The binder covered a patch of a pentapeptide repeat-containing protein from Limosilactobacillus oris where strands bearing mostly polar side chains met loops with exposed aromatic, aliphatic and charged groups.

Target sequence: MVKTYEDQEFNQVTQGATELSDLKFVDCQFNNCRFEDLTLTNVQLQECSFRHCTIANVTTTFSAGRNLQFEQCNLIGISWGELVIDKYSLVIDRLTNSLLKYNNFIGMELPNFSFTTNEILNSNFEDCNLQKAQFNGCELADTQFISDDLRRADFTADIKIK

Starting nanobody (VHH): QVQLVESGGGSVQAGGSLRLSCAASGSSYEDLAMAWFRQAPGKGREGVAVIGKRKFYADAVKGRFTISQDNAKNTLYLQMNSLKPEDTAMYYCAAMYLYSDDDDDDNYDWITYWGQGTQVTVSS

Computed backbone of the complex, before any changes:
């Protein structure tokens, strides 16, 4: 049985070093939360937003996500391709003002996606459609792009914040 | 509306092999993914393998288990080799389908169906 949370707001939740299973979150907001060292088994995230959250070392292999929004988050060690389940929606709808470190984007459709305003460090984009993706003004230290479609993507490093 | 029926479970000695099958019938919804989960006595349900756009395995079964589908995608398989006592569990087939209400094309949901399970017991 899957427990469903709809239209809920979660503030200052700290959860770590455990397994969460059989959960569905729809239209939920997570503010100032810390999720570390979690294994998610049969967890579905749909139309959820995360603000001021730290999400680190969360295993998502048997879980799924779509239309997620992240603002001012620390995202560490995330394998985004594992959350992709259907062809009609993106896992990430918006990503702004966030730090990404040790993230993997593998096999994802991200045409026209804006990565501006973010720092993406020590991360990997592999086999992605990144046509017209916006990386201008984004710090990309030690981030690799392998076998990606980068036609018309913008990588100018001189974009000023403001 | 979708029915999933598992078969192929049973008792084997450690080191043996079993092949689980899951027959799917019912709706013409667009299928997204099929997976095997398992639950050992006194433990939570855990993922074993998933197939769809992606194919992934739990670390505990990598190199020993293989997930596959037949050409018509009506039957899901789990080939389990080099079985260990730790693999003893009820094995469940799961299928996730995309559902859209005809009244609202932007209102998509994921519907997951589960089988009743098939028992696998591995003795030392």
């Amino acid at each position: 049985m899957v427990k469903t949370y709809e239209d809920q707001e979660f503030n200052q939740v700290t959860q770590g070093a455990t397994e969460l299973s059989d959960l569905k979150f729809v239209d939920c907001q997570f503010n100032n939360c810390r999720f570390e060292d979690l294994t998610l088994t049969n967890v579905q995230l749909q139309e959820c937003s995360f603000r001021h959250c730290t999400i680190a070392n969360v295993t998502t292999t048997f879980s799924a996500g779509r239309n997620l929004q992240f603002e001012q988050c620390n995202l560490i060690g995330i394998s985004w391709g594992e959350l992709v389940i259907d062809k009609y929606s993106l896992v990430i709808d918006r990503l702004t003002n966030s730090l990404l470190k040790y993230n993997n984007f593998i096999g994802m459709e991200l045409p026209n996606f804006s990565f501006t305003t973010n720092e993406i460090l020590n991360s990997n984009f592999e086999d992605c459609n990144l046509q017209k993706a916006q990386f201008n003004g984004c710090e990309l230290a030690d981030t690799q792009f392998i076998s990606d479609d980068l036609r018309r993507a913008d990588f100018t490093a001189d974009i000023k914040i403001k | 509306q979708v029915q999933l029926v598992e078969s192929g479970g049973g008792s084997v000695q450690a080191g043996g092999s079993l092949r689980l099958s899951c027959a799917a019938s019912g709706s013409s919804y667009e299928d997204l993914a099929m997976a095997w989960f398992r639950q050992a006595p006194g433990k939570g349900r855990e993922g074993v393998a998933v197939i769809g756009k992606r194919k992934f395995y739990a670390d505990a079964v990598k190199g020993r288990f293989t997930i596959s589908q037949d050409n018509a995608k009506n039957t899901l398989y789990l080939q389990m080799n080099s079985l260990k006592p730790e693999d003893t569990a009820m094995y469940y087939c799961a299928a996730m389908y995309l559902y859209s209400d005809d009244d609202d094309d932007d209102n998509y949901d994921w519907i997951t169906y589960w089988g009743q399970g098939t028992q696998v017991t591995v003795s030392s």

Residues are numbered sequentially along each chain, not by an antibody scheme. All structures and effects were computed, not measured. Each mutant was made from the running best, initially the starting nanobody, and compared with it.

The first mutant, D31F + V50S, ranked higher and became the running best. Position 31 in CDR1 had no lasting contact with the target before or after. In CDR2, V50 had rested against target F62, whereas the smaller, polar serine only grazed T61 and F62. The pose shifted, and binder A33 moved from target I85 to F62 and V84. The gain may have come from this resettling, but could not be assigned to either change.

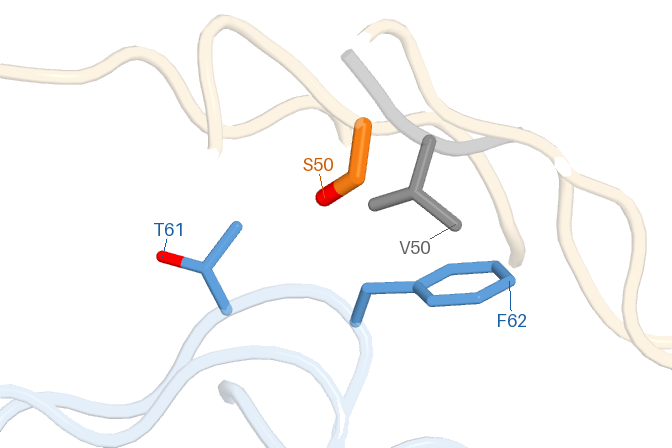
V50S beside target T61 and F62, with the old side chain in gray, the new one in orange and target residues in blue. Only one of the repeated predictions is pictured each time, with dashes for its possible hydrogen bonds; a bond that most other predictions lack is treated as absent in the text.

E30S + S100D was expected to reduce affinity. E30 in CDR1 had lain against target K87, and the short, neutral serine kept no contact, while position 100 in CDR3 was unengaged in either form. Removing an acidic side chain from beside a lysine was the likelier cost.

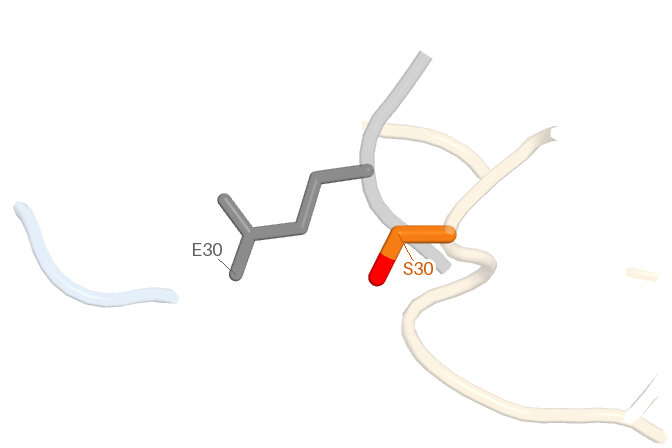
E30S, with the old binder superimposed on the new pose.

E30S + I111E + T112N ranked far lower. In the running best, E30 touched target K87, CDR3 residue T112 leaned on target F62, and I111 had no regular partner. The mutant could not be placed reliably, so its contacts were unknown. Added charge and polarity near the phenyl ring of F62 may have compounded the loss of the glutamate.

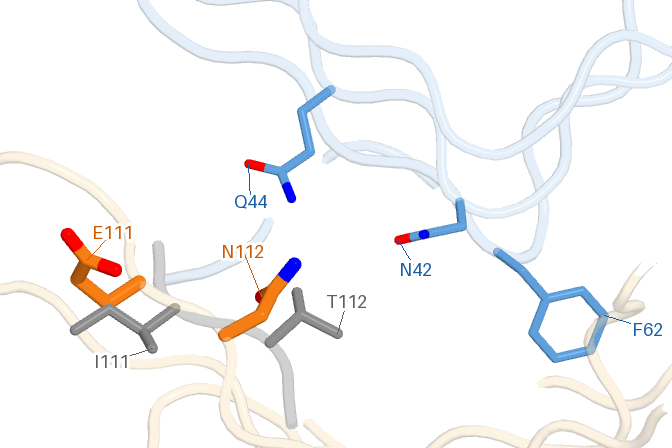
T112N and I111E with target N42, Q44 and F62.

D109Q + T112Y, both in CDR3, was expected to reduce affinity greatly. D109 had formed a salt bridge with target K24 and a hydrogen bond to Q46. Glutamine can hydrogen-bond but lacks the charge, and tyrosine needs much more room than threonine beside target F62. Either could have been responsible, as no dependable complex emerged.

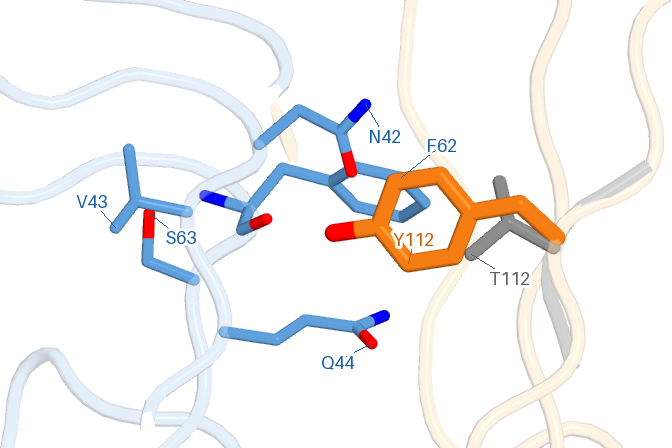
T112Y, overlaid on the earlier pose, near target N42, Q44 and F62.

With S100G + D109L, the design ranked far lower, and its position on the target was uncertain. S100 had no stable contact to lose, although glycine could have loosened CDR3. Leucine is close to aspartate in shape but can neither pair with target K24 nor hydrogen-bond to Q46 through its side chain, which suggested that the carboxylate mattered.

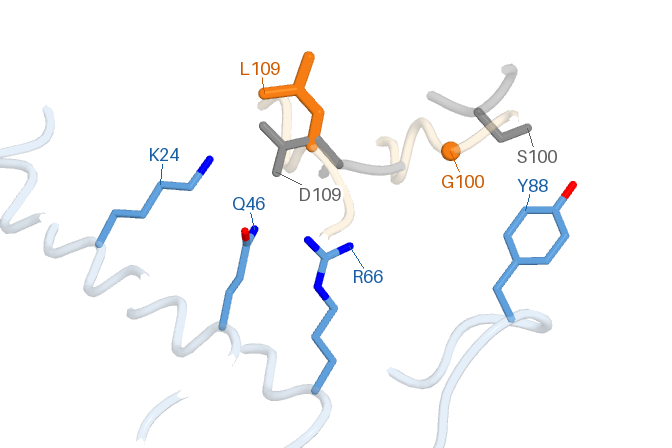
D109L and S100G, placed on the earlier pose, with target K24, Q46, R66 and Y88.

The CDR3 mutant L98Y + Y108F + W110F ranked far lower and gave no trustworthy pose. L98 had touched target D86 and Y88, and Y108 had lain against R66 and Y88 while hydrogen-bonding to S89. W110 had spread across target Q44, Q46, A64, G65 and R66, with a hydrogen bond to D86. Phenylalanine lacks both the hydroxyl of tyrosine and the ring NH of tryptophan, so aromatic character alone may have been insufficient, though the added bulk at 98 could also have interfered.

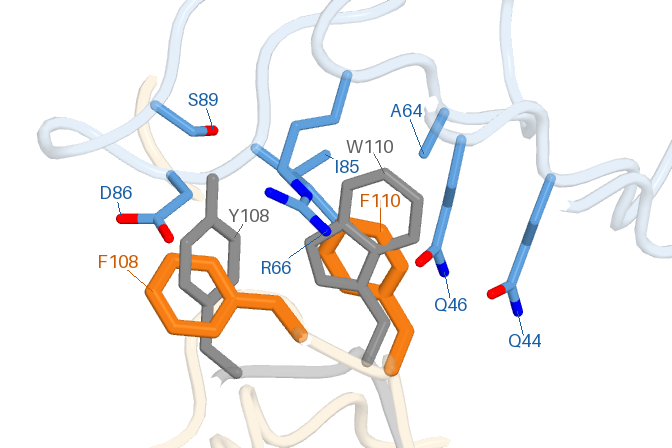
W110F and Y108F among target Q44, Q46, R66, D86 and S89.

A33Y + D102Q + Y108I was expected to reduce affinity. In CDR1, the enlarged residue 33 exchanged target F62 and V84 for I85, and in CDR3 position 102 stayed out of steady contact. I108 only brushed target Q46 and R66, giving up the tyrosine's contact with Y88, its hydrogen bond to S89 and its backbone hydrogen bond to R66. A branched aliphatic group seemed a poor substitute for that ring.

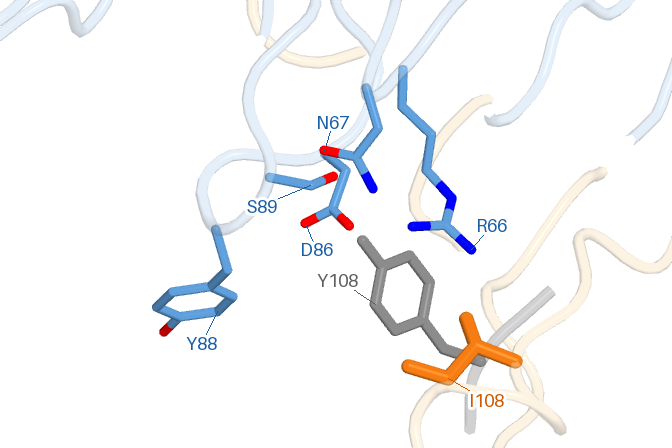
Y108I with target R66, D86, Y88 and S89.

F31L + S50I + S100D was expected to enhance affinity, and all three changes were carried forward. Neither position 31 nor 100 held a contact, but I50 packed against target F62, which serine had scarcely reached. Nearby, binder E30 moved from target K87 to hydrogen-bond with Y88, and binder L32 gained target I85. Hydrophobic contact with F62 was the most direct explanation, although it was not tested alone.

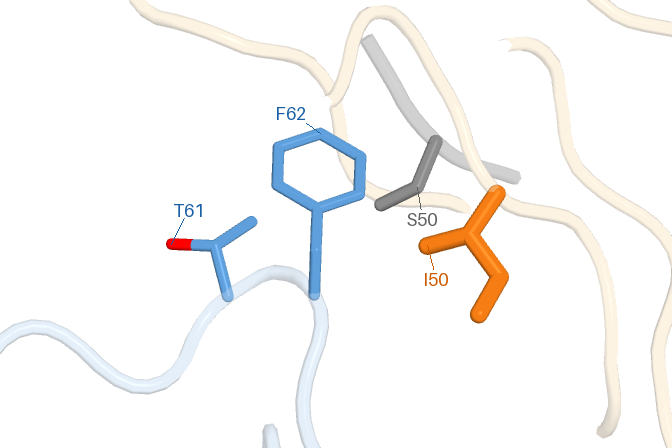
S50I next to target T61 and F62.

F56Y + L98R ranked about level with the running best and was not kept. Either ring at CDR2 position 56 lay against target T61 and E82, and arginine met target Y88 as leucine had. Binder Y108 gained contacts with target R66 and D86 while binder R54 lost target I106, so gains and losses may have balanced.

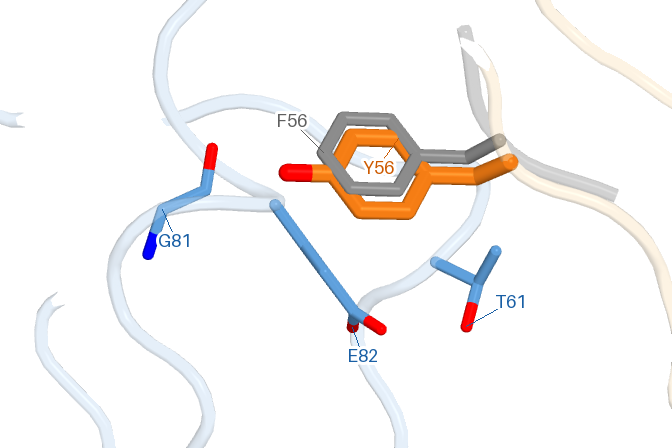
F56Y with target T61, G81 and E82.

For K53L + W110D, a large reduction in affinity was expected, and no pose could be assigned with confidence. K53 in CDR2 had only skimmed target G107 and E109, whereas W110 had covered the strand surface from Q44 to R66 and reached I85 and D86. Aspartate would leave much of that surface bare and put a negative charge near target D86, making it the more probable cause.

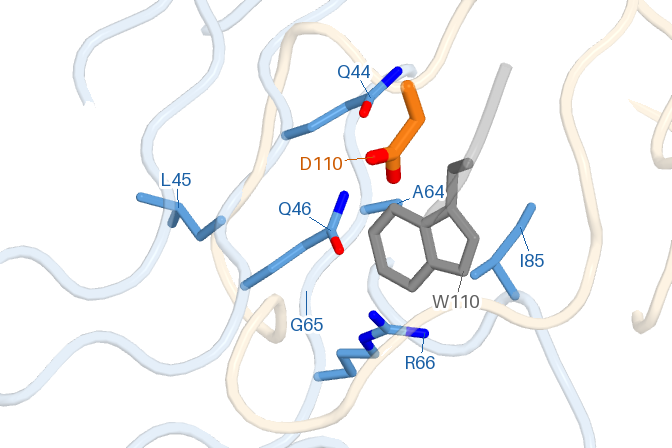
W110D, overlaid on the earlier pose, among target Q44, Q46, A64, R66 and I85.

I50V + D109I ranked far lower. Valine still packed against target F62, but I109 hardly reached target K24, and both the salt bridge and the hydrogen bond to Q46 were gone. Binder R54 also lost target I106. New contacts around F62 apparently could not make up for the missing polar interactions.

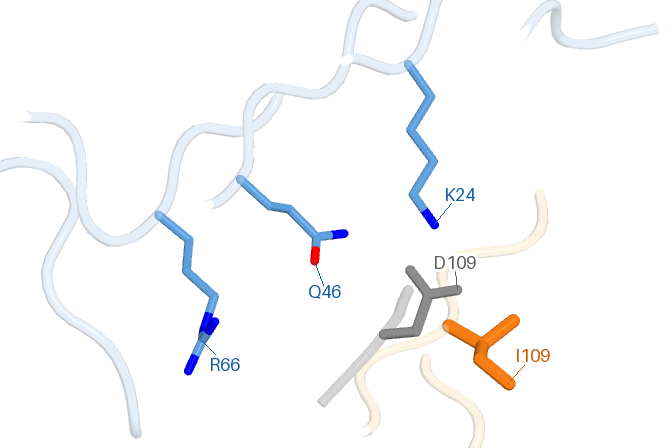
D109I facing target K24, Q46 and R66.

E30A + I50Y was expected to reduce affinity sharply. Alanine lost the glutamate's hydrogen bond and packing with target Y88, and binder L32 came away from target I85. Y50 touched target T61 and F62 and hydrogen-bonded to the backbone of E82. Either the CDR1 losses outweighed these additions, or the large ring carried a cost that the contacts did not reveal.

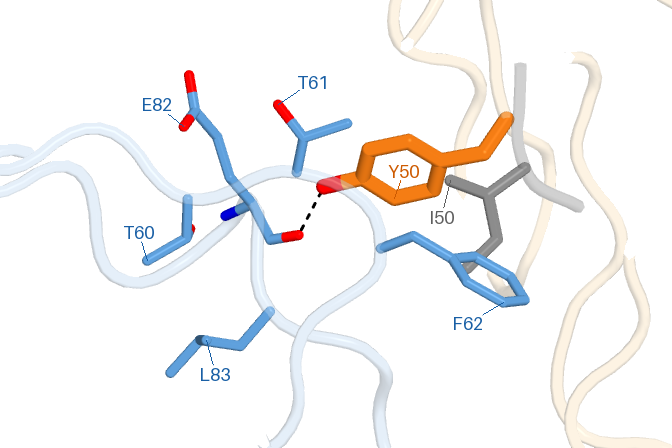
I50Y beside target T61, F62 and E82.

L32E + R54K + F56D ranked far lower, with no reliable placement. In CDR1, L32 had touched target I85 and D86. In CDR2, R54 had hydrogen-bonded to the backbone of target I106, and F56 had covered T61 and E82. The changes at 32 and 56 put carboxylates where nonpolar groups had met acidic target residues, so repulsion and lost packing were both plausible.

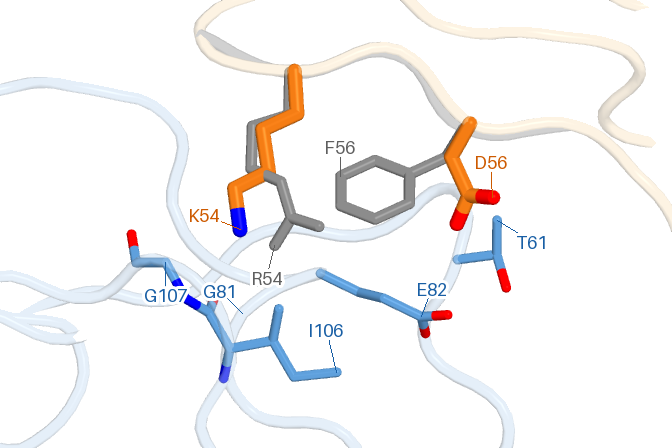
F56D and R54K, placed on the earlier pose, near target T61, E82 and I106.

E30L + Y57R + D109L was expected to reduce affinity greatly, and the arrangement of the complex was left in doubt. Y57 in CDR2 had made only glancing contact with target T61 and F62. The leucines, however, removed the groups that bonded to target Y88 from position 30 and to K24 and Q46 from position 109, in line with the earlier losses at those positions.

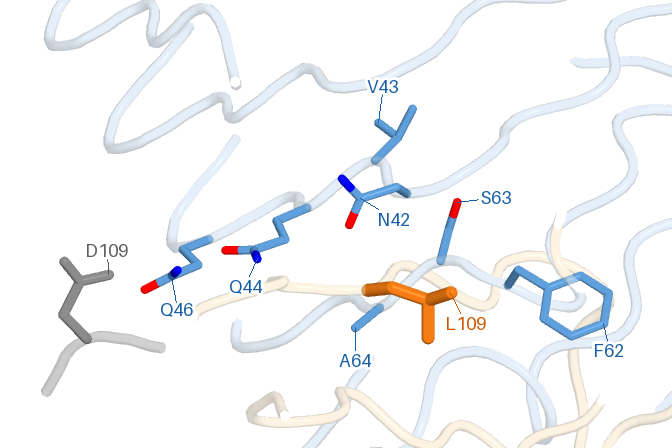
D109L, superimposed on the earlier pose, with target N42, Q44, Q46 and F62.

G52N + F56Y, both in CDR2, ranked higher and became the running best. Where glycine had made no lasting contact, N52 hydrogen-bonded to the backbone of target V84, while Y56 kept the ring against T61 and E82. Binder R54 traded target I106 for a salt bridge with D127, and binder Y108 and W114 gained contact with target Y88 and N42, respectively. Since F56Y had made little difference alongside L98R, the asparagine was the likelier contributor, though no mutant isolated it.

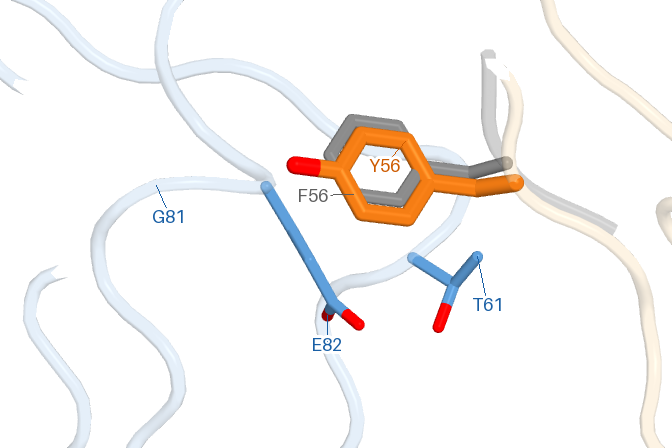
F56Y against target T61, G81 and E82.

This design was the best overall. It differed from the starting nanobody by D31L + V50I + G52N + F56Y + S100D, ranked far higher, and had a confidently predicted interface.

Final sequence: QVQLVESGGGSVQAGGSLRLSCAASGSSYELLAMAWFRQAPGKGREGVAIINKRKYYADAVKGRFTISQDNAKNTLYLQMNSLKPEDTAMYYCAAMYLYDDDDDDDNYDWITYWGQGTQVTVSS

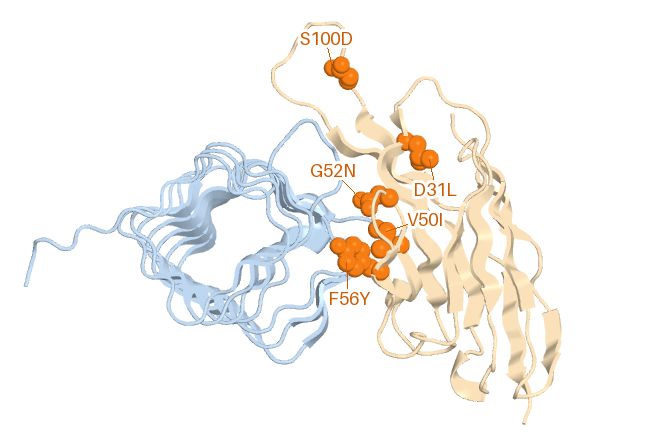
The whole final complex, with the target in pale blue, the binder in pale orange and side chains that differ from the start as orange spheres.

On the target's strands, the predictions favored a CDR3 with aspartate at 109 to pair with K24 and Q46, tryptophan at 110 to cover the surface and hydrogen-bond to D86, and tyrosine at 108 beside R66 and Y88. Target F62 was best met by nonpolar binder residues: isoleucine at 50, together with A58 and framework F37. Along the target loop from V84 to Y88, the favored binder offered nonpolar contact from L32, A33, M96 and L98, and hydrogen bonds from glutamate at 30 and asparagine at 52. An aromatic ring at 56 and an arginine at 54, within reach of target D127, extended the interface, whereas positions 31 and 100 had no evident contact role.

Because the changes came in groups, preferences at single positions remained inferences. With that limit, the predictions argued against removing the carboxylates at 30 and 109, shrinking the side chains at 108 and 110, replacing threonine at 112 with asparagine or tyrosine, and placing acidic groups at 32, 56 or 110, close to the target's own E82 and D86.